# Side-chain swaps in a minibinder against tRNA (guanine(46)-N(7))-methyltransferase

Target, the gammaproteobacterial enzyme or one domain of it: MAKKRHYKRRFVSPERMAIVTRSLKQGGWFHTATDWEHYAFWMVEVLDGFAGLTNKAGAGNFTDRPDFRPMTKFERRGLERGHGVWDLIYIKD

Starting binder, 77 residues: MSKLEKLKEELKEAIKKFKDDGYFSIFFEDGSYKIGIWEGKFAYIFLEIDSEEDLKEVLEQFIEYYKEVLEEEEEEQ

This is the structural model for those sequences.
Amino acid sequence: MAKKRHYKRRFVSPERMAIVTRSLKQGGWFHTATDWEHYAFWMVEVLDGFAGLTNKAGAGNFTDRPDFRPMTKFERRGLERGHGVWDLIYIKD
Amino acid sequence: MSKLEKLKEELKEAIKKFKDDGYFSIFFEDGSYKIGIWEGKFAYIFLEIDSEEDLKEVLEQFIEYYKEVLEEEEEEQ
Repeated sequence: MAKKRHYKRRFVSPERMAIVTRSLKQGGWFHTATDWEHYAFWMVEVLDGFAGLTNKAGAGNFTDRPDFRPMTKFERRGLERGHGVWDLIYIKD
Repeated sequence: MSKLEKLKEELKEAIKKFKDDGYFSIFFEDGSYKIGIWEGKFAYIFLEIDSEEDLKEVLEQFIEYYKEVLEEEEEEQ
């Protein structure tokens, strides 16, 4: 009887990424970040397996926060309680 | 209004209904469109889009996504 997260709250999906990847500029970045651990690791699995995208940090890896993504209040407090946010960057081949 | 501007307004409305401090921005730089979307308990997406037609497709995907999320939020109440 555990509560489950609604899977519809996930923008990243194989179907949607097919459209998004087609729309990306060659060499362009797709960056995403979340504080939802399960979704973060699920996104790595989906995106690492997606033809036409390359994980900038290497397969299986999250990246450091890029300068254009500002740190949130929650993220700053997360240093006191562990992690705050997972960042991913993929590049269109 | 152009179709692009109508889609921007629709996305703005959808994000605000989902998260009152959510927003997006779009700008054109170095030959491509850039779109960033920010919402509450942090979901951030940044895309580099090749053309205006592709940008419209991406906006439609986000609009559909947020409409689905809002329907689920209403059901949880």

The site centred on a target strand running from G28 to T34. Around it lay a helix bearing I19, V20 and S23, a basic stretch from K8 to R10 followed by F11, and loops carrying K25, D35 and F68. The binder approached with its third strand and second helix. All structures and binding outcomes here came from computation, not experiment.

(1) Y44→V/E48→A was predicted to destabilize the complex. Binder Y44 had lain against target H31 and F68 and hydrogen-bonded to T32 and A33, whereas valine met only target F30. Alanine at 48 kept the backbone bond to target K25 but lost the pairing with W29. Both ends of the strand pairing loosened, so neither swap could be blamed alone.

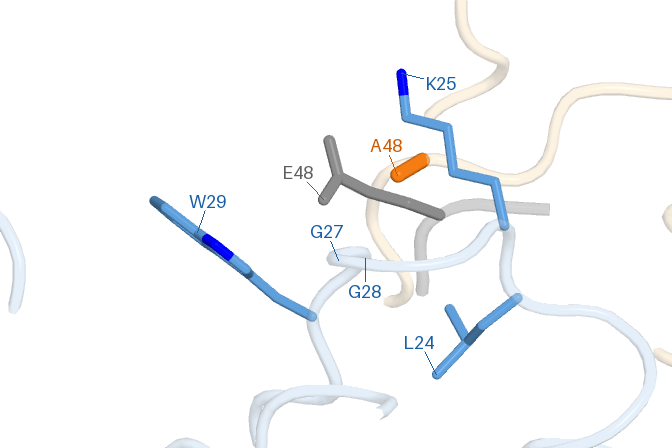
E48→A near target K25, G28 and W29, with the old side chain gray, the new one orange and target residues blue. Dashes in these pictures mark polar contacts in a single prediction; some don't hold up in repeat predictions, and the text doesn't count them.

(2) With F62→Y, the binder was predicted to bind worse. Either ring rested against target F11 from the second helix. The added hydroxyl may have been poorly accommodated, but the contacts did not show why.

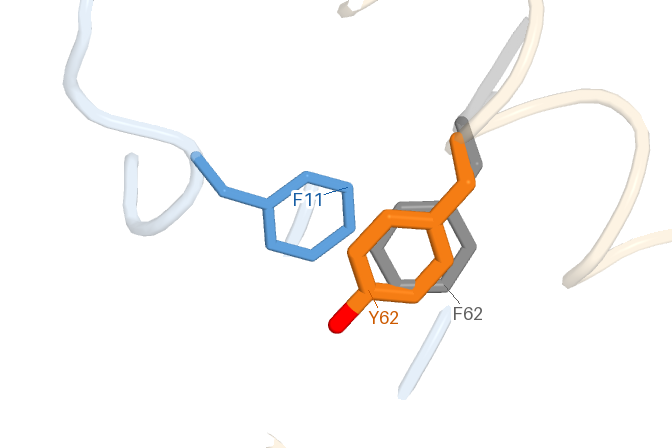
F62→Y beside target F11.

(3) D54→T made binding less likely, by the model. This helix position still touched target S23, while binder Y44 lost contact with target F68. Threonine's branched side chain is generally awkward in helices, which may have contributed.

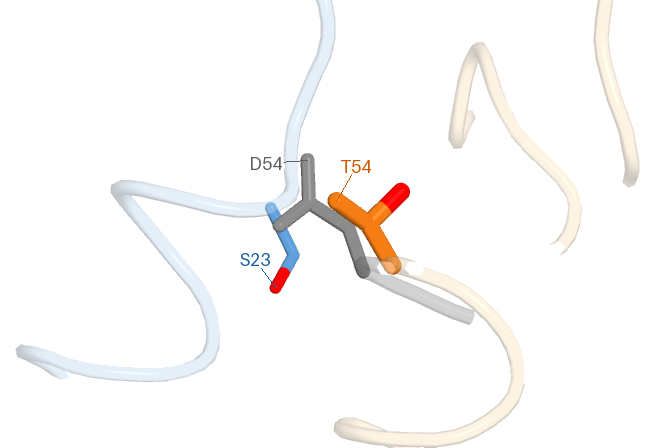
D54→T beside target S23.

(4) The model predicted worse binding for E48→Y. Tyrosine lay against target K25, G28 and W29, but the loop's hydrogen bonds to W29 disappeared. The binder shifted, gaining a salt bridge from its K41 to target D35 while its Y44 left target H31, A33 and F68. As in variant 1, replacing the glutamate coincided with poorer strand pairing.

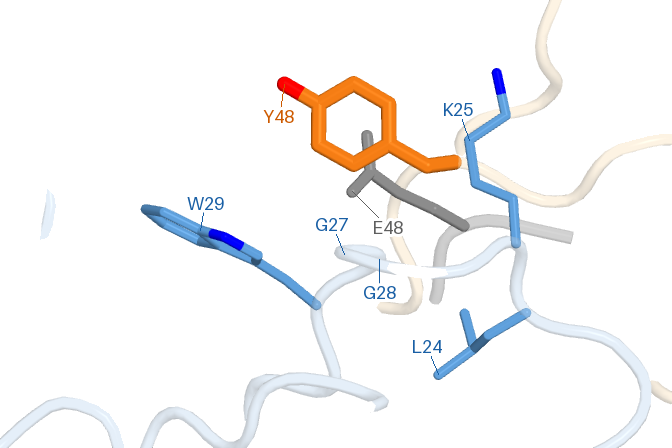
E48→Y near target K25, G28 and W29.

(5) D30→M/Q61→G was predicted to destabilize the complex. Binder D30 had only grazed target K25, and methionine found no lasting partner. Glycine gave up the contact of binder Q61 with target I19 and may also have weakened the helix, although it was not tested alone.

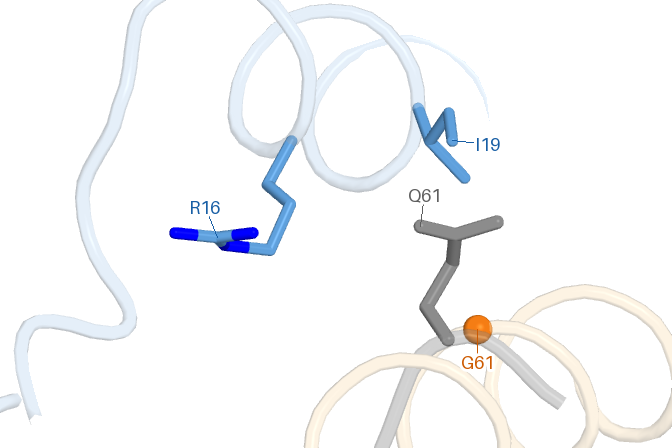
Q61→G near target R16 and I19.

(6) I45→N/D54→A was predicted to bind better and was carried forward. Binder I45 had sat against target F11 and F30. Asparagine instead lay by target H31 and F68, hydrogen-bonding to H31 and pairing with its backbone, as binder F46 had done before. The strand had apparently slid by one residue, turning F46 toward target V20 and F30. Alanine, which suits helices, kept the contact with target S23. The swaps' contributions could not be separated.

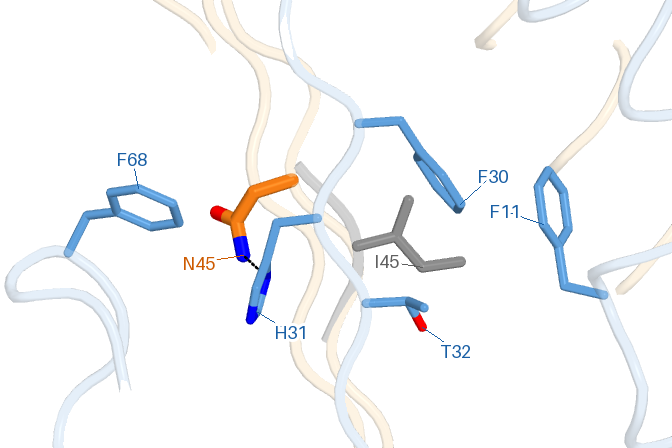
I45→N among target F11, F30, H31 and F68.

(7) K41→M left predicted binding about level with the best design so far, and lysine stayed. Methionine gave up the salt bridge to target D35, but bonded to that residue's backbone and reached target T72 and F74. The new contacts may have offset the lost charge pair.

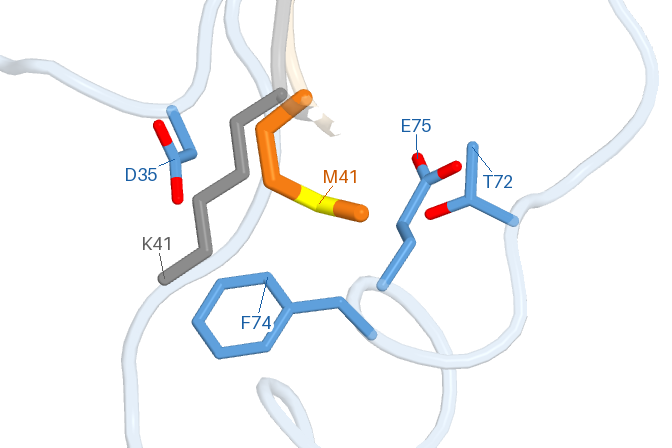
K41→M near target D35, T72 and F74.

(8) The A43→I/F46→Q variant was less likely to bind, by the model. Isoleucine kept the backbone pairing with target A33 and reached R69 and T72, but lost the bond to T32. Binder F46 had covered target V20 and F30, while glutamine only brushed F30 and H31. A polar amide plausibly suited that nonpolar patch poorly, though either swap could have been responsible.

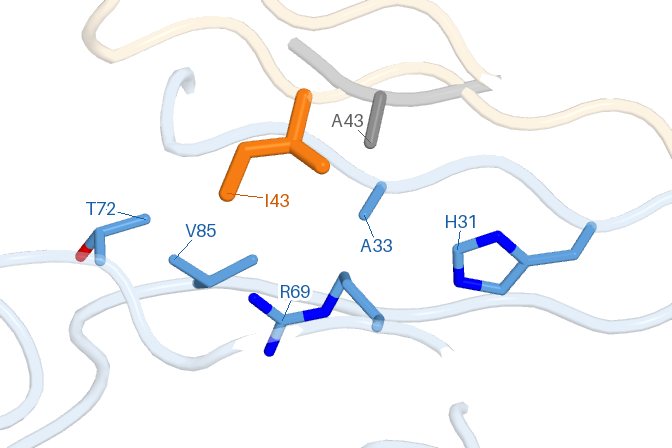
A43→I near target A33, R69 and T72.

(9) F62→R was predicted to stabilize the complex and joined the best design so far. Arginine lay against target F11, as phenylalanine had. A positive side chain can interact favorably with an aromatic ring, which might explain why it fared differently from tyrosine. However, the pose also moved: binder F18 gained a hydrogen bond to target R9, and binder F42 paired with the backbone of target D35.

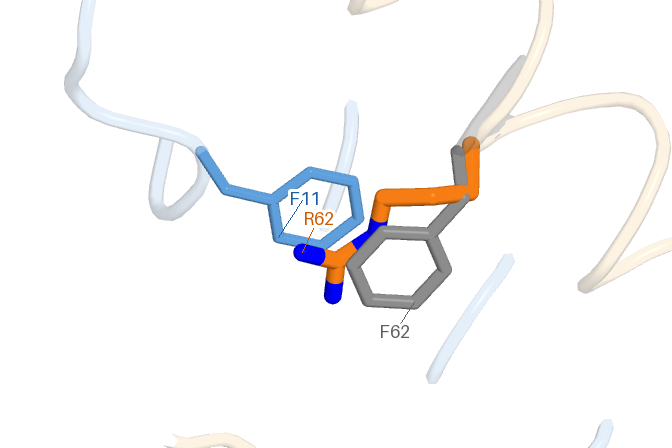
F62→R beside target F11.

(10) F46→G was predicted to bind far worse. In the best design so far, binder F46 was back against target H31 and F68, paired with the H31 backbone. With glycine, the model could not place the binder reliably. Losing a large nonpolar side chain and making the central strand more flexible probably both mattered.

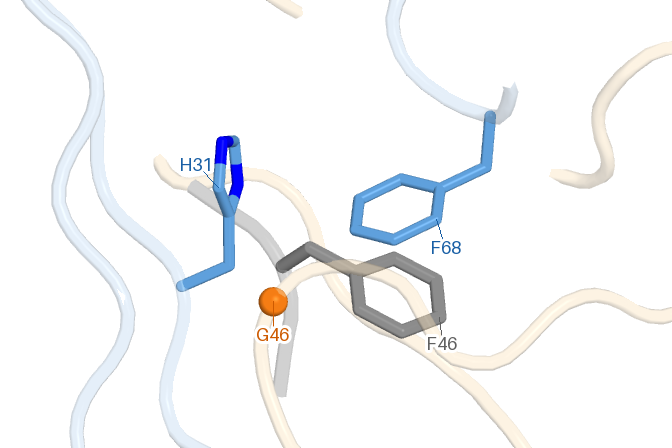
F46→G with target H31 and F68.

(11) S32→V/E68→Y made little difference to predicted binding and was not kept. Valine touched target K25 just as serine had. Binder E68 had no persistent partner in this pose, and tyrosine only skimmed target K8 and R16, consistent with both positions being peripheral.

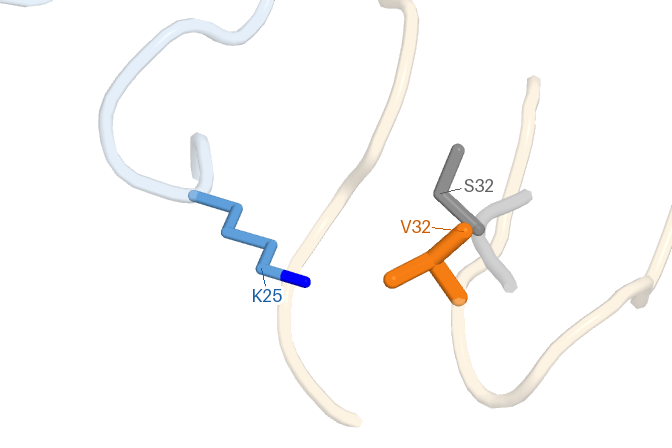
S32→V beside target K25.

(12) Predicted binding was also essentially unchanged by A43→V, so alanine remained. Alanine had made only glancing contact with target A33, and valine did the same with A33 and T34. The extra bulk apparently found little to fill.

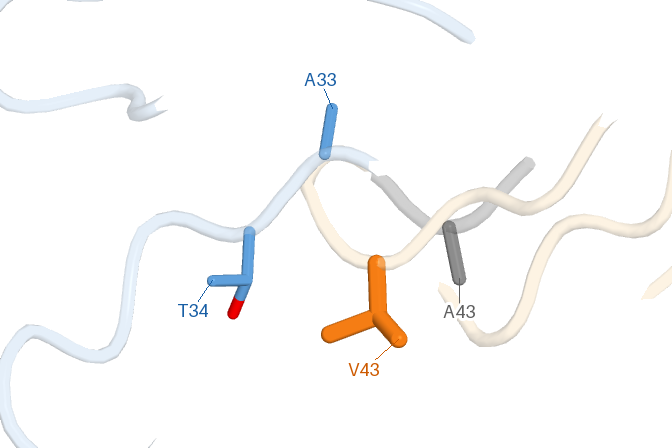
A43→V near target A33 and T34.

(13) S32→A/F42→N was more likely to bind, by the model, and both swaps were adopted. Alanine dropped the contact with target K25. Binder F42 had paired with and leaned on target D35, whereas asparagine hydrogen-bonded to target T34. Binder A43 took over the pairing with target A33 from Y44, and binder K41 returned to target D35. A small polar residue may suit this polar end of the strand, but neither swap was isolated.

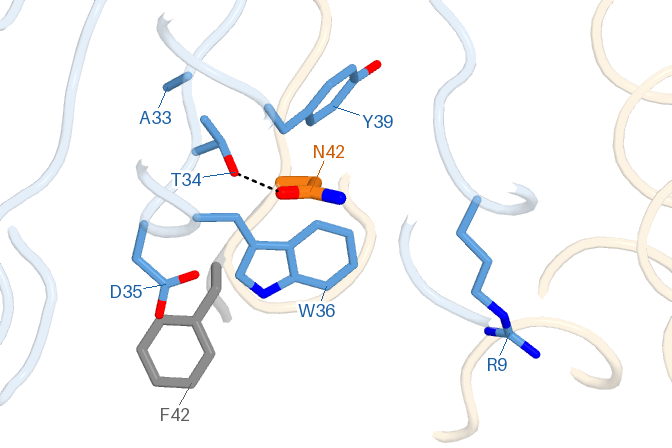
F42→N near target T34 and D35, with the old binder laid onto the new pose.

(14) For A54→S/R62→S, the prediction was a less stable complex. Serine 54 still met target S23, but serine 62 scarcely reached target F11, and binder F18 lost its bond to target R9. Reduced cover of F11 and serine's weaker preference for helices were both possible causes.

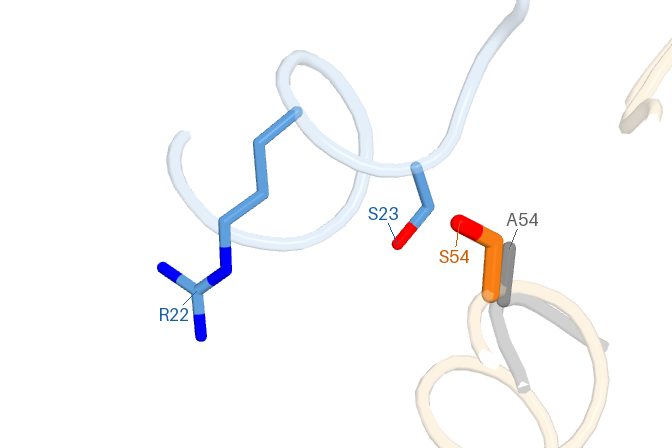
A54→S near target R22 and S23.

(15) F46→L/A54→Q was predicted to bind about as well as the best design so far and was not retained. Binder F46 now faced target V20, L24 and F30, and leucine preserved those contacts. Glutamine still touched target S23. In this pairing, an aliphatic side chain seemed able to stand in for the ring at 46.

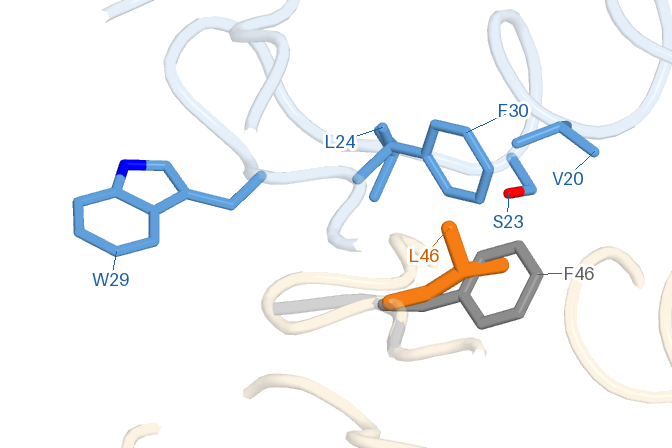
F46→L against target V20, L24 and F30.

(16) The model expected A54→H/Y65→Q to bind worse. Histidine kept the contact with target S23. Binder Y65 had spread across target R9, R10, F11 and R16, hydrogen-bonding to the R9 and F11 backbone. Glutamine bonded to the backbone of target K8 and R10 instead, but rested only against R16. The lost aromatic surface was a plausible cause, though histidine may have shared in it.

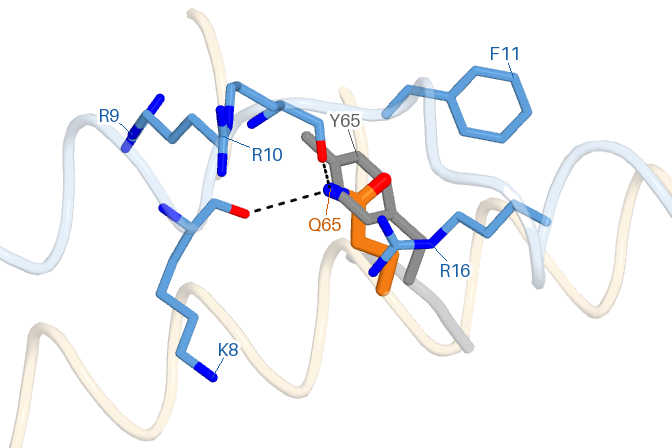
Y65→Q among target K8, R9, R10, F11 and R16.

The best design overall was variant 13, carrying S32→A/F42→N/I45→N/D54→A/F62→R. It was predicted to bind far better than the start, with a confidently modelled interface.

Final binder: MSKLEKLKEELKEAIKKFKDDGYFSIFFEDGAYKIGIWEGKNAYNFLEIDSEEALKEVLEQRIEYYKEVLEEEEEEQ

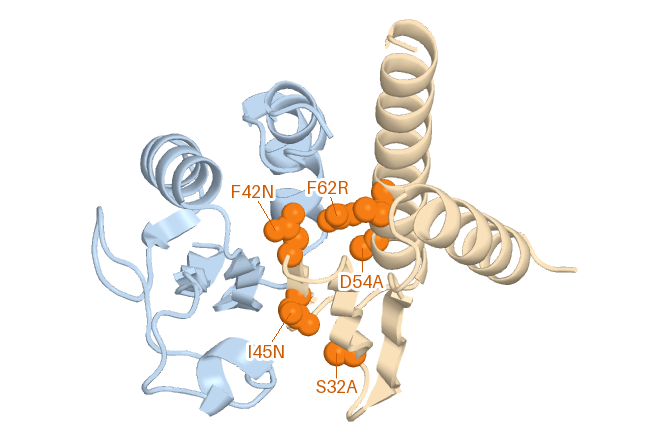
The whole final complex, with the target pale blue, the binder pale orange and side chains that differ from the start as orange spheres.

For this target, the predictions favored a binder strand paired along the exposed target strand, with binder A43, N45 and L47 bonded to the backbone of target A33, H31 and W29. Asparagines at 42 and 45, each introduced alongside another swap, offered hydrogen bonds to target T34 and H31. Position 46 appeared to need a large nonpolar side chain, phenylalanine or leucine, over target V20, L24 and F30. Glutamate was preferred at 48, where it ultimately formed a salt bridge with target K25.

On the binder's second helix, the predictions favored arginine at 62 against target F11 and keeping Y65 across target R9 to F11. Designs fared best with Q61 by target I19 and alanine or glutamine at 54 by target S23. Acidic binder residues E57, E68, E73 and E76 matched target R22, R16, R9 and K8, although their individual value was not established.

The swaps to avoid, by these predictions, were above all glycine at 46, and also tyrosine at 48 or 62 and threonine at 54. Glutamine at 46 or 65, glycine at 61 and serine at 62 were suspect, but appeared only in paired swaps.